# A minibinder on the arginine-rich face of a YlxR family protein

The surface covered by the binder ran across strands, loops and helices of a YlxR family protein from Actinomycetaceae, and it was studded with arginines. The binder, a 90-residue miniprotein, met it mainly with its first helix and second strand. Every structure and effect described here was predicted, and none was measured.

Target sequence: MVRTCVGCSRRALRADLIRVVVSKDGVCTVDPTSAQPGRGAWIHPDPTCIETARKRRAFQRALSCEDDIDAHMWDQLGQVASSRAHSALVE

Starting binder: QYYKNWERSGIKDEEDALDAMYSIVNEVIALRNEDVHDLDLALVSEEGGILRRRAEIEYENSDLLSVVDVEYDENAGTVTAGLYYRRENQ

Computed backbone of the complex, before any changes:
Amino acid sequence: MVRTCVGCSRRALRADLIRVVVSKDGVCTVDPTSAQPGRGAWIHPDPTCIETARKRRAFQRALSCEDDIDAHMWDQLGQVASSRAHSALVE
Amino acid sequence: QYYKNWERSGIKDEEDALDAMYSIVNEVIALRNEDVHDLDLALVSEEGGILRRRAEIEYENSDLLSVVDVEYDENAGTVTAGLYYRRENQ
Repeated sequence: MVRTCVGCSRRALRADLIRVVVSKDGVCTVDPTSAQPGRGAWIHPDPTCIETARKRRAFQRALSCEDDIDAHMWDQLGQVASSRAHSALVE
Repeated sequence: QYYKNWERSGIKDEEDALDAMYSIVNEVIALRNEDVHDLDLALVSEEGGILRRRAEIEYENSDLLSVVDVEYDENAGTVTAGLYYRRENQ
């Protein structure tokens, strides 16, 4: 299964991407297991993709949310991305 | 053959085109009135001032996807889009 990164617009295997989902209240949250219901968008666990998405409001656009995304979400995304990069290196 | 088409004019640049495209996607989602599970927006091609994307919209309780072919024509300043439906295995 393939998805498109909202940061770089390149396609990747779903397993190589992080899902972000929007709640009924319009709050964007990281979905590390990709199992949460709701409208989702995908991003590489790559600081460049994450920073691009932050600067260009990619999740607000893709998930149709108007509010600035909470710093906690960006911190969590960075931590999940870091965890994935570490796990890939260990294997 | 598209089920429904859109055209937006006065499109100034790629960022404006992306906004128009997501506006169309949101209209497509509203047509189904079903819970969305996922949205994938792929870059299909970019050449000669024509940028083409394809949105695939998956729904929680249906195997029938909404597919939107989108074209931004830089020279004409237009975004055009066409909606069709596809089963997950097609």

At the outset, the binder's first helix lay against target R56, R61 and A62 and reached R39 and S64. Its second strand ran past target R3, T4, R11, R19 and W42. Each design was made from the current lead and compared with it, beginning with the starting binder.

## 1. H37->Y

H37->Y, in the binder's second strand, ranked higher and became the current lead. Histidine had offered a backbone hydrogen bond to target R19. Tyrosine kept it, lay against R19, hydrogen-bonded to the backbone of target S34 and paired its main chain with target G40. Binder E58 gained a salt bridge to target R14, while binder D38 lost its bridge to R19. The larger ring probably seated this end of the strand more fully.

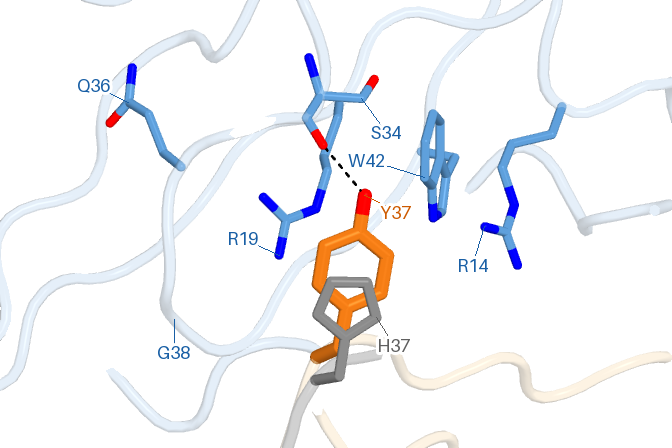
H37->Y, with the old side chain in gray, the new one in orange and target residues, including R19, S34 and W42, in blue. Each close-up shows one of several predicted models, with close polar atoms joined by dashes; the text follows the consensus of the predictions, so the two can differ.

## 2. N26->A + E88->W

Predicted binding was far weaker with N26->A + E88->W. In the lead, N26 of the first helix hydrogen-bonded to target R39 and S64, and binder loop residue E88 only grazed target M1. An alanine side chain cannot form such bonds, but the variant could not be placed reliably on the target, so its contacts remained unknown.

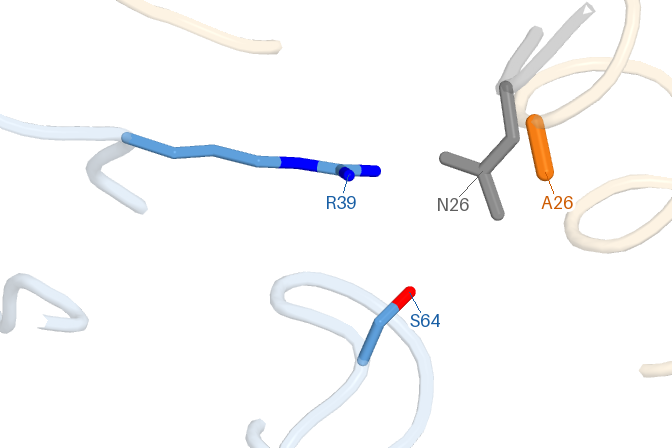
N26->A beside target R39 and S64.

## 3. E88->W

On its own, E88->W was computed to be unfavorable. Tryptophan rested against target M1, which glutamate had scarcely reached, so the contacts did not explain the decline. The loss was smaller than in design 2, suggesting that N26->A had added damage of its own there.

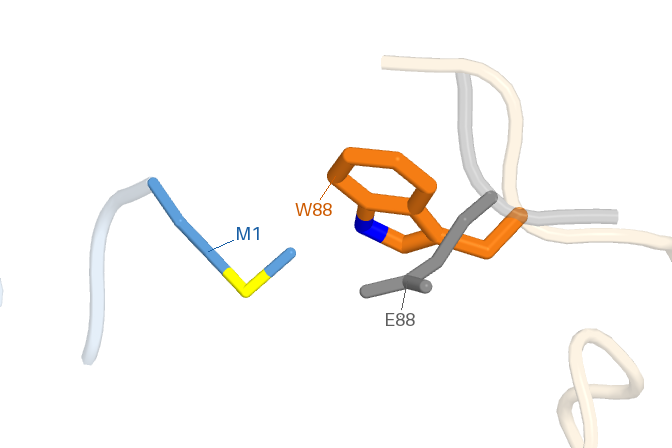
E88->W beside target M1.

## 4. L39->V

With L39->V, computed binding went up sharply, and the mutation joined Y37 in the current lead. Leucine, in the second strand, had made a main-chain hydrogen bond with target G40, whereas valine packed against target R39. Binder D40 stopped packing against target T4. Valine is compact and β-branched, a shape that favors strands, and it may have fitted a restricted space more comfortably.

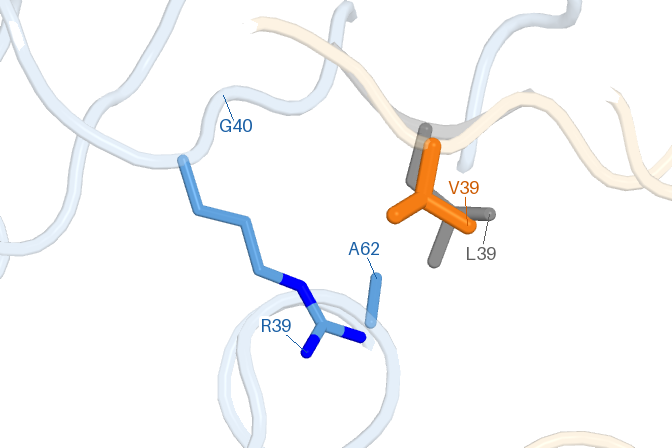
L39->V with target R39, G40 and A62.

## 5. D38->F

The design carrying D38->F was predicted to bind far worse. This second-strand aspartate had formed salt bridges with target R3 and R19 and had both touched and hydrogen-bonded to target W42. Phenylalanine retained only packing against R3. A nonpolar ring was apparently a poor substitute for a carboxylate among positive charges and hydrogen-bond donors.

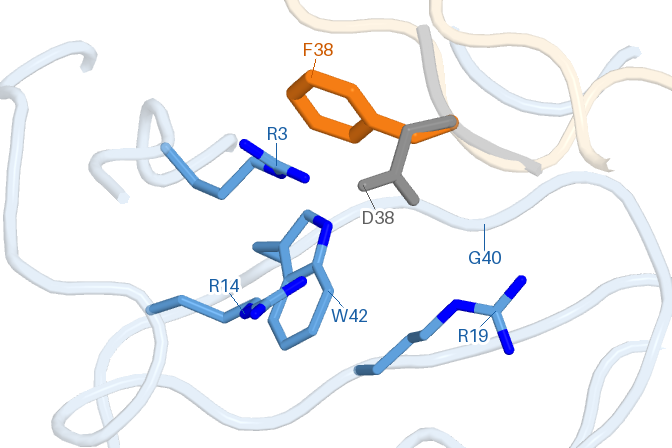
D38->F among target R3, R14, R19 and W42.

## 6. V36->D + Y37->S

V36->D + Y37->S ranked far lower. In the binder loop before the second strand, aspartate exchanged valine's packing against target R39 for a hydrogen bond to the backbone of target G38. Serine lost tyrosine's hold on target R19, S34 and G40, and the binder shifted on the surface. Lost packing was a plausible cause, although the share of each mutation could not be separated.

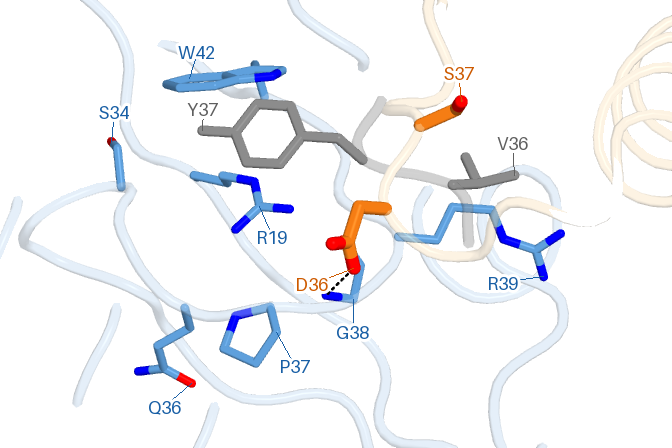
V36->D + Y37->S with target R19, S34, G38 and R39.

## 7. Y22->D + A42->D

Computed binding went down with Y22->D + A42->D. Each aspartate found a salt bridge, D22 in the binder's helix with target R61 and D42 in its second strand with target R11. However, tyrosine's packing against target R61 and A62 disappeared, as did the hydrogen bonds from binder N26 to target R39 and S64. The new charge pairs seemingly did not repay those losses.

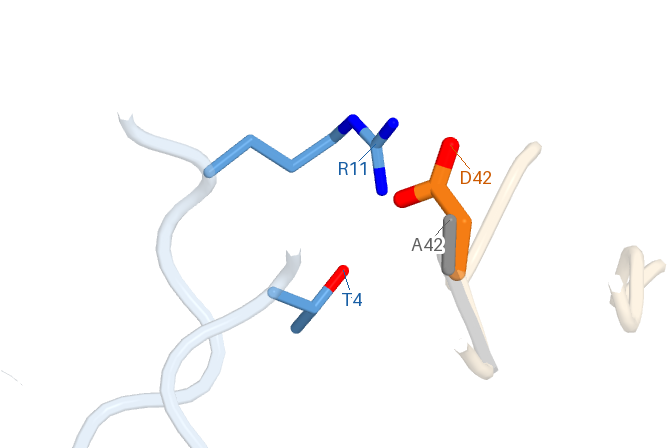
A42->D near target T4 and R11.

## 8. L18->A + E60->R

The pair L18->A + E60->R was computed to be unfavorable. Shortening the helix leucine left little contact with target R61. Binder loop residue E60 had lain against target P37 and hydrogen-bonded to the G38 backbone; arginine bonded to the backbone of target Q36 instead and brought a positive charge close to target R19. Repulsion, lost packing or both may have been responsible.

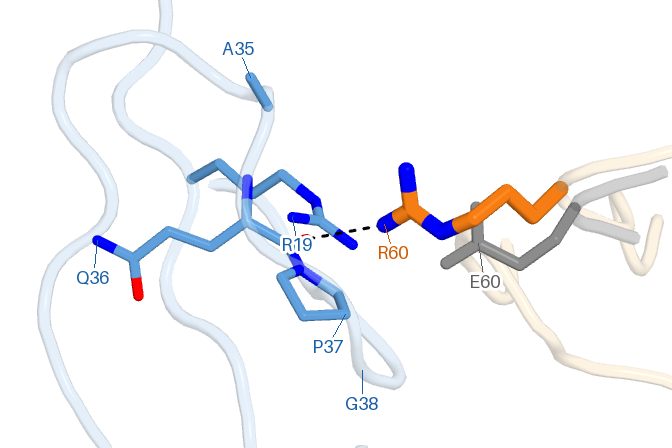
E60->R with target R19, Q36, P37 and G38.

## 9. Y37->H

Y37->H, which restored the starting residue, ranked lower. Histidine preserved the main-chain bonds to target R19 and G40 and added a hydrogen bond to R19, but it neither packed against that arginine nor reached the backbone of target S34. Together with design 1, this suggested that tyrosine's advantage lay in its ring and hydroxyl.

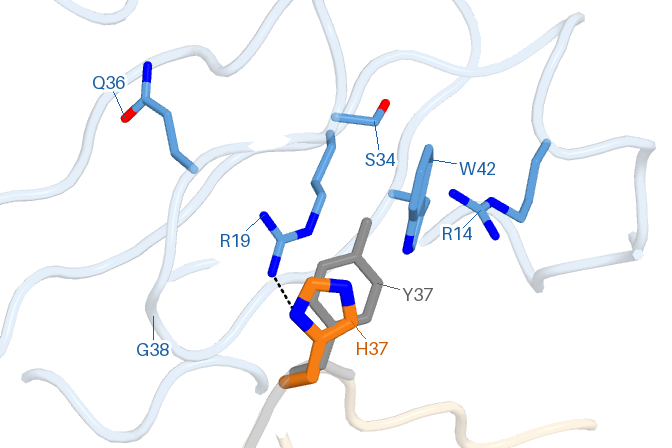
Y37->H near target R19, S34 and W42.

## 10. N26->Q + D40->Q

For N26->Q + D40->Q, predicted binding was much weaker. The longer amide at binder position 26 still bonded to target R39 but missed S64. In the second strand, Q40 kept its contacts with target R3 and the T4 backbone, yet lost the hydrogen bond to the T4 side chain and the salt bridge to target R11. Length and charge may both have mattered, though neither mutation was tested alone.

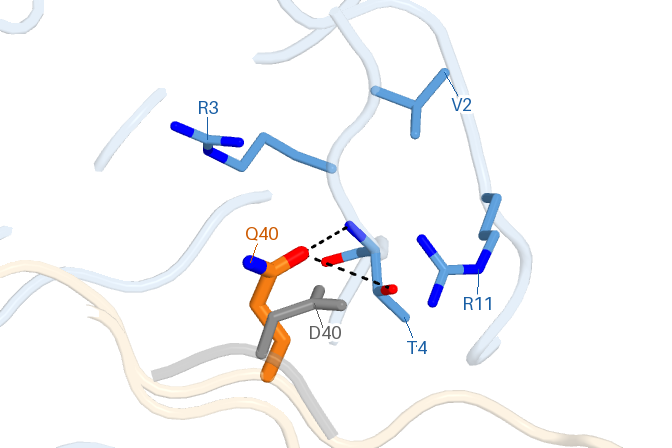
D40->Q with target R3, T4 and R11.

## 11. Y22->K + E58->R

Y22->K + E58->R ranked far below the current lead. Binder Y22 had covered target R61 and A62, and E58, in the third strand, had formed a salt bridge with target R3. No dependable arrangement of the new complex emerged. Each mutation put a positive charge at a position that had faced an arginine, making repulsion a reasonable guess.

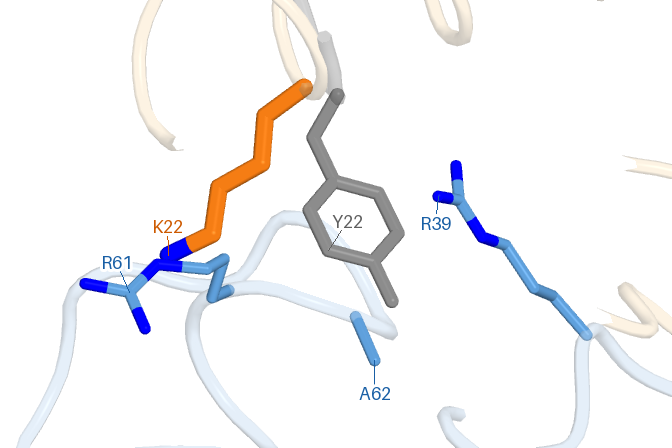
Y22->K, laid onto the earlier design's pose, with target R39, R61 and A62.

## 12. V39->W

Computed binding fell steeply with V39->W. In place of valine's contact with target R39, tryptophan leaned on target A62 and hydrogen-bonded to the G40 backbone. Nearby, binder Y37 lost its packing against target R19 and its bonds to S34 and G40. The bulky indole probably disturbed the seating of the strand, consistent with valine also outranking leucine here.

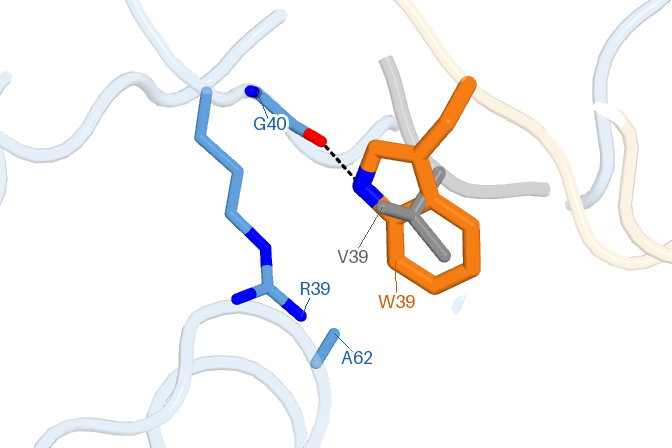
V39->W among target R39, G40 and A62.

## 13. V36->M + A42->E

The combination V36->M + A42->E was predicted to bind much worse. Methionine lay against target R39 as valine had, and glutamate lay against target R11 as alanine had, without forming a salt bridge. Both side chains were longer, but the contacts offered no explanation for so large a loss.

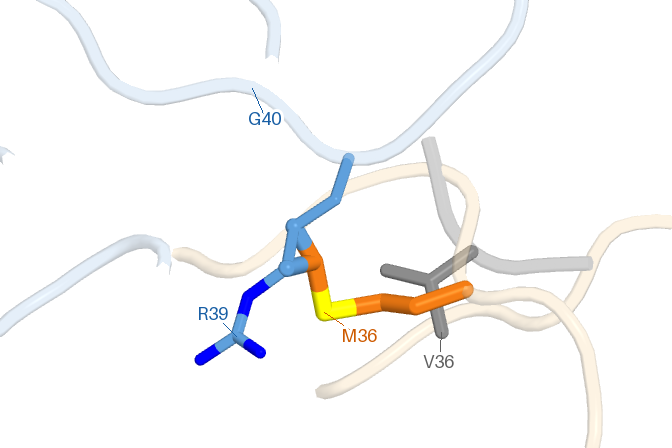
V36->M beside target R39 and G40.

## 14. I29->D + Y37->Q

I29->D + Y37->Q was computed to be strongly unfavorable. Aspartate in the binder's helix turned a marginal contact with target R39 into a salt bridge. Glutamine, however, gave up tyrosine's interactions and merely brushed target R39 and G40. Binder E58 also parted from target R3, and binder E60 from the backbone of target G38. Losing tyrosine probably contributed, as in design 9, while the effect of I29->D remained unresolved.

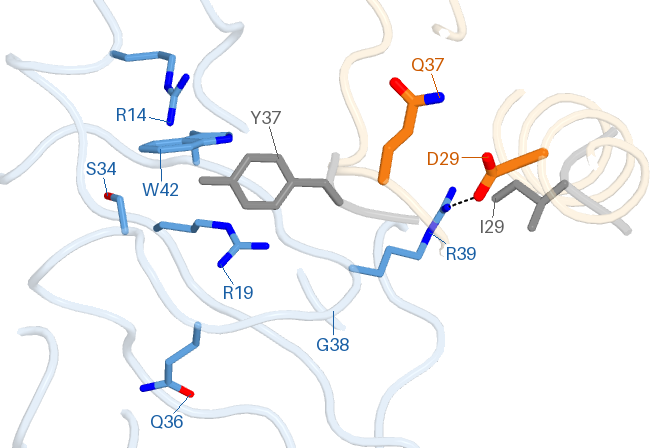
I29->D + Y37->Q with target R19, S34, R39 and W42.

## 15. E88->L

E88->L left predicted binding about the same, and the current lead was retained. Leucine settled against target M1, which glutamate had only skimmed. Since tryptophan had also made this contact and ranked lower, covering M1 appeared to offer little.

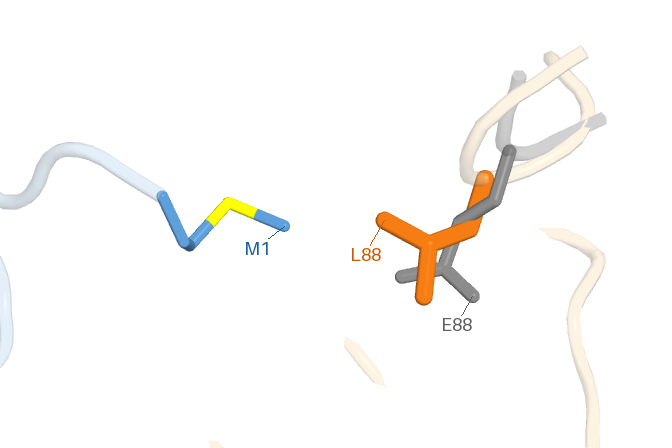
E88->L next to target M1.

## 16. D38->N + L41->Y

With D38->N + L41->Y, the design ranked far lower. Asparagine preserved the packing against target R3 and W42 and the hydrogen bond to W42, but lost the salt bridges to target R3 and R19. Farther along the strand, where leucine had hardly met target T4, tyrosine hydrogen-bonded to target R39 and the A62 backbone and lay against A62. The missing charge would agree with design 5, although the larger residue at binder position 41 could also have been costly.

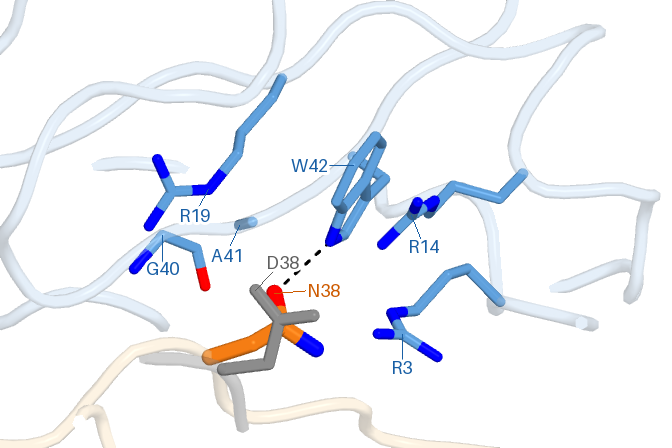
D38->N among target R3, R14, R19 and W42.

## 17. N26->D + L51->Q

Predicted binding was stronger with N26->D + L51->Q, and both mutations passed into the current lead. Aspartate kept the hydrogen bond to target S64 and converted the one to target R39 into a salt bridge. Along the same helix, binder I29 closed against R39 and binder E15 paired with target R56. Position 51, in the binder's third strand, had no consistent target contact before or after. Adding charge while keeping asparagine's shape was the likelier source of the gain, but no design isolated it.

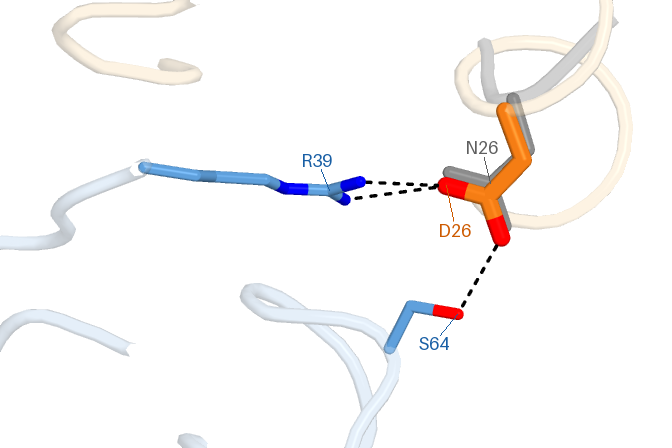
N26->D beside target R39 and S64.

## 18. Y37->D

Y37->D was predicted to bind worse. Aspartate kept the main-chain bonds and gained a salt bridge to target R19, as did neighboring binder D38. Gone were the ring's packing against target R19 and W42 and the hydrogen bond to the S34 backbone, along with the contacts of binder I29 with target R39 and binder E56 with target R3. An arginine presents a flat surface as well as a charge, and at this position covering that surface seemed to be worth more.

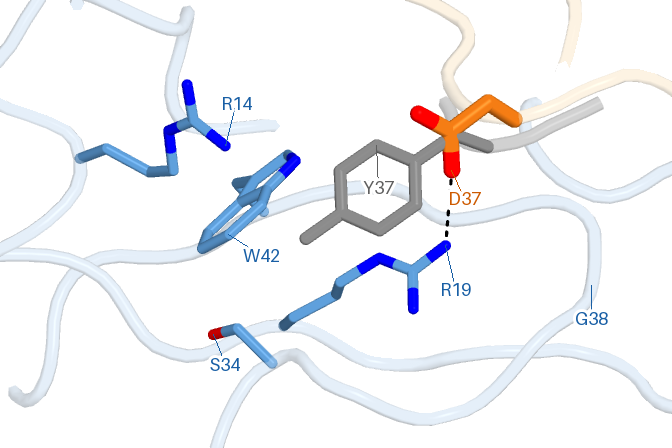
Y37->D with target R19, S34 and W42.

## The final design and what the target favors

Design 17 was the best overall. It carried N26->D + H37->Y + L39->V + L51->Q, ranked far above the starting binder and had a confidently predicted interface.

Final binder: QYYKNWERSGIKDEEDALDAMYSIVDEVIALRNEDVYDVDLALVSEEGGIQRRRAEIEYENSDLLSVVDVEYDENAGTVTAGLYYRRENQ

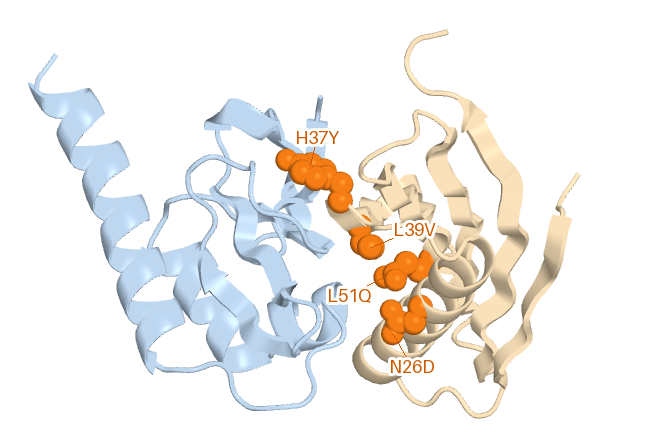
The final complex, with the target in pale blue, the binder in pale orange and the side chains that differ from the start as orange spheres.

The predictions favored a binder anchored by its second strand, with packing and acidic residues in alternation. Tyrosine at binder position 37 covered target R19 and W42 and reached the S34 backbone, while a compact valine at 39 lay against target R39. Aspartates at binder positions 38 and 40 engaged target R3, R14 and R11 and hydrogen-bonded to W42 and T4, supported by binder E56 and E58 from the third strand.

Along the helix, the favored design set binder L18 and Y22 against target R61, with binder E15 and D19 supplying complementary charge. A short acidic side chain at binder position 26 linked target R39 and S64, and binder I29 and V36 packed around that same arginine. Much of the evidence for these positions came from paired mutations or from contacts alone, so their individual weights were less certain.

The predictions disfavored bulk at binder position 39, tryptophan at 88, and designs that removed the charge at 38 or 40 or brought positive side chains toward the arginines. Extra salt bridges were no guarantee either, since every design that gave up binder Y22 or Y37 ranked lower, even when it gained one. Computed binding was best where carboxylates met the target's arginines and the packing around them stayed intact.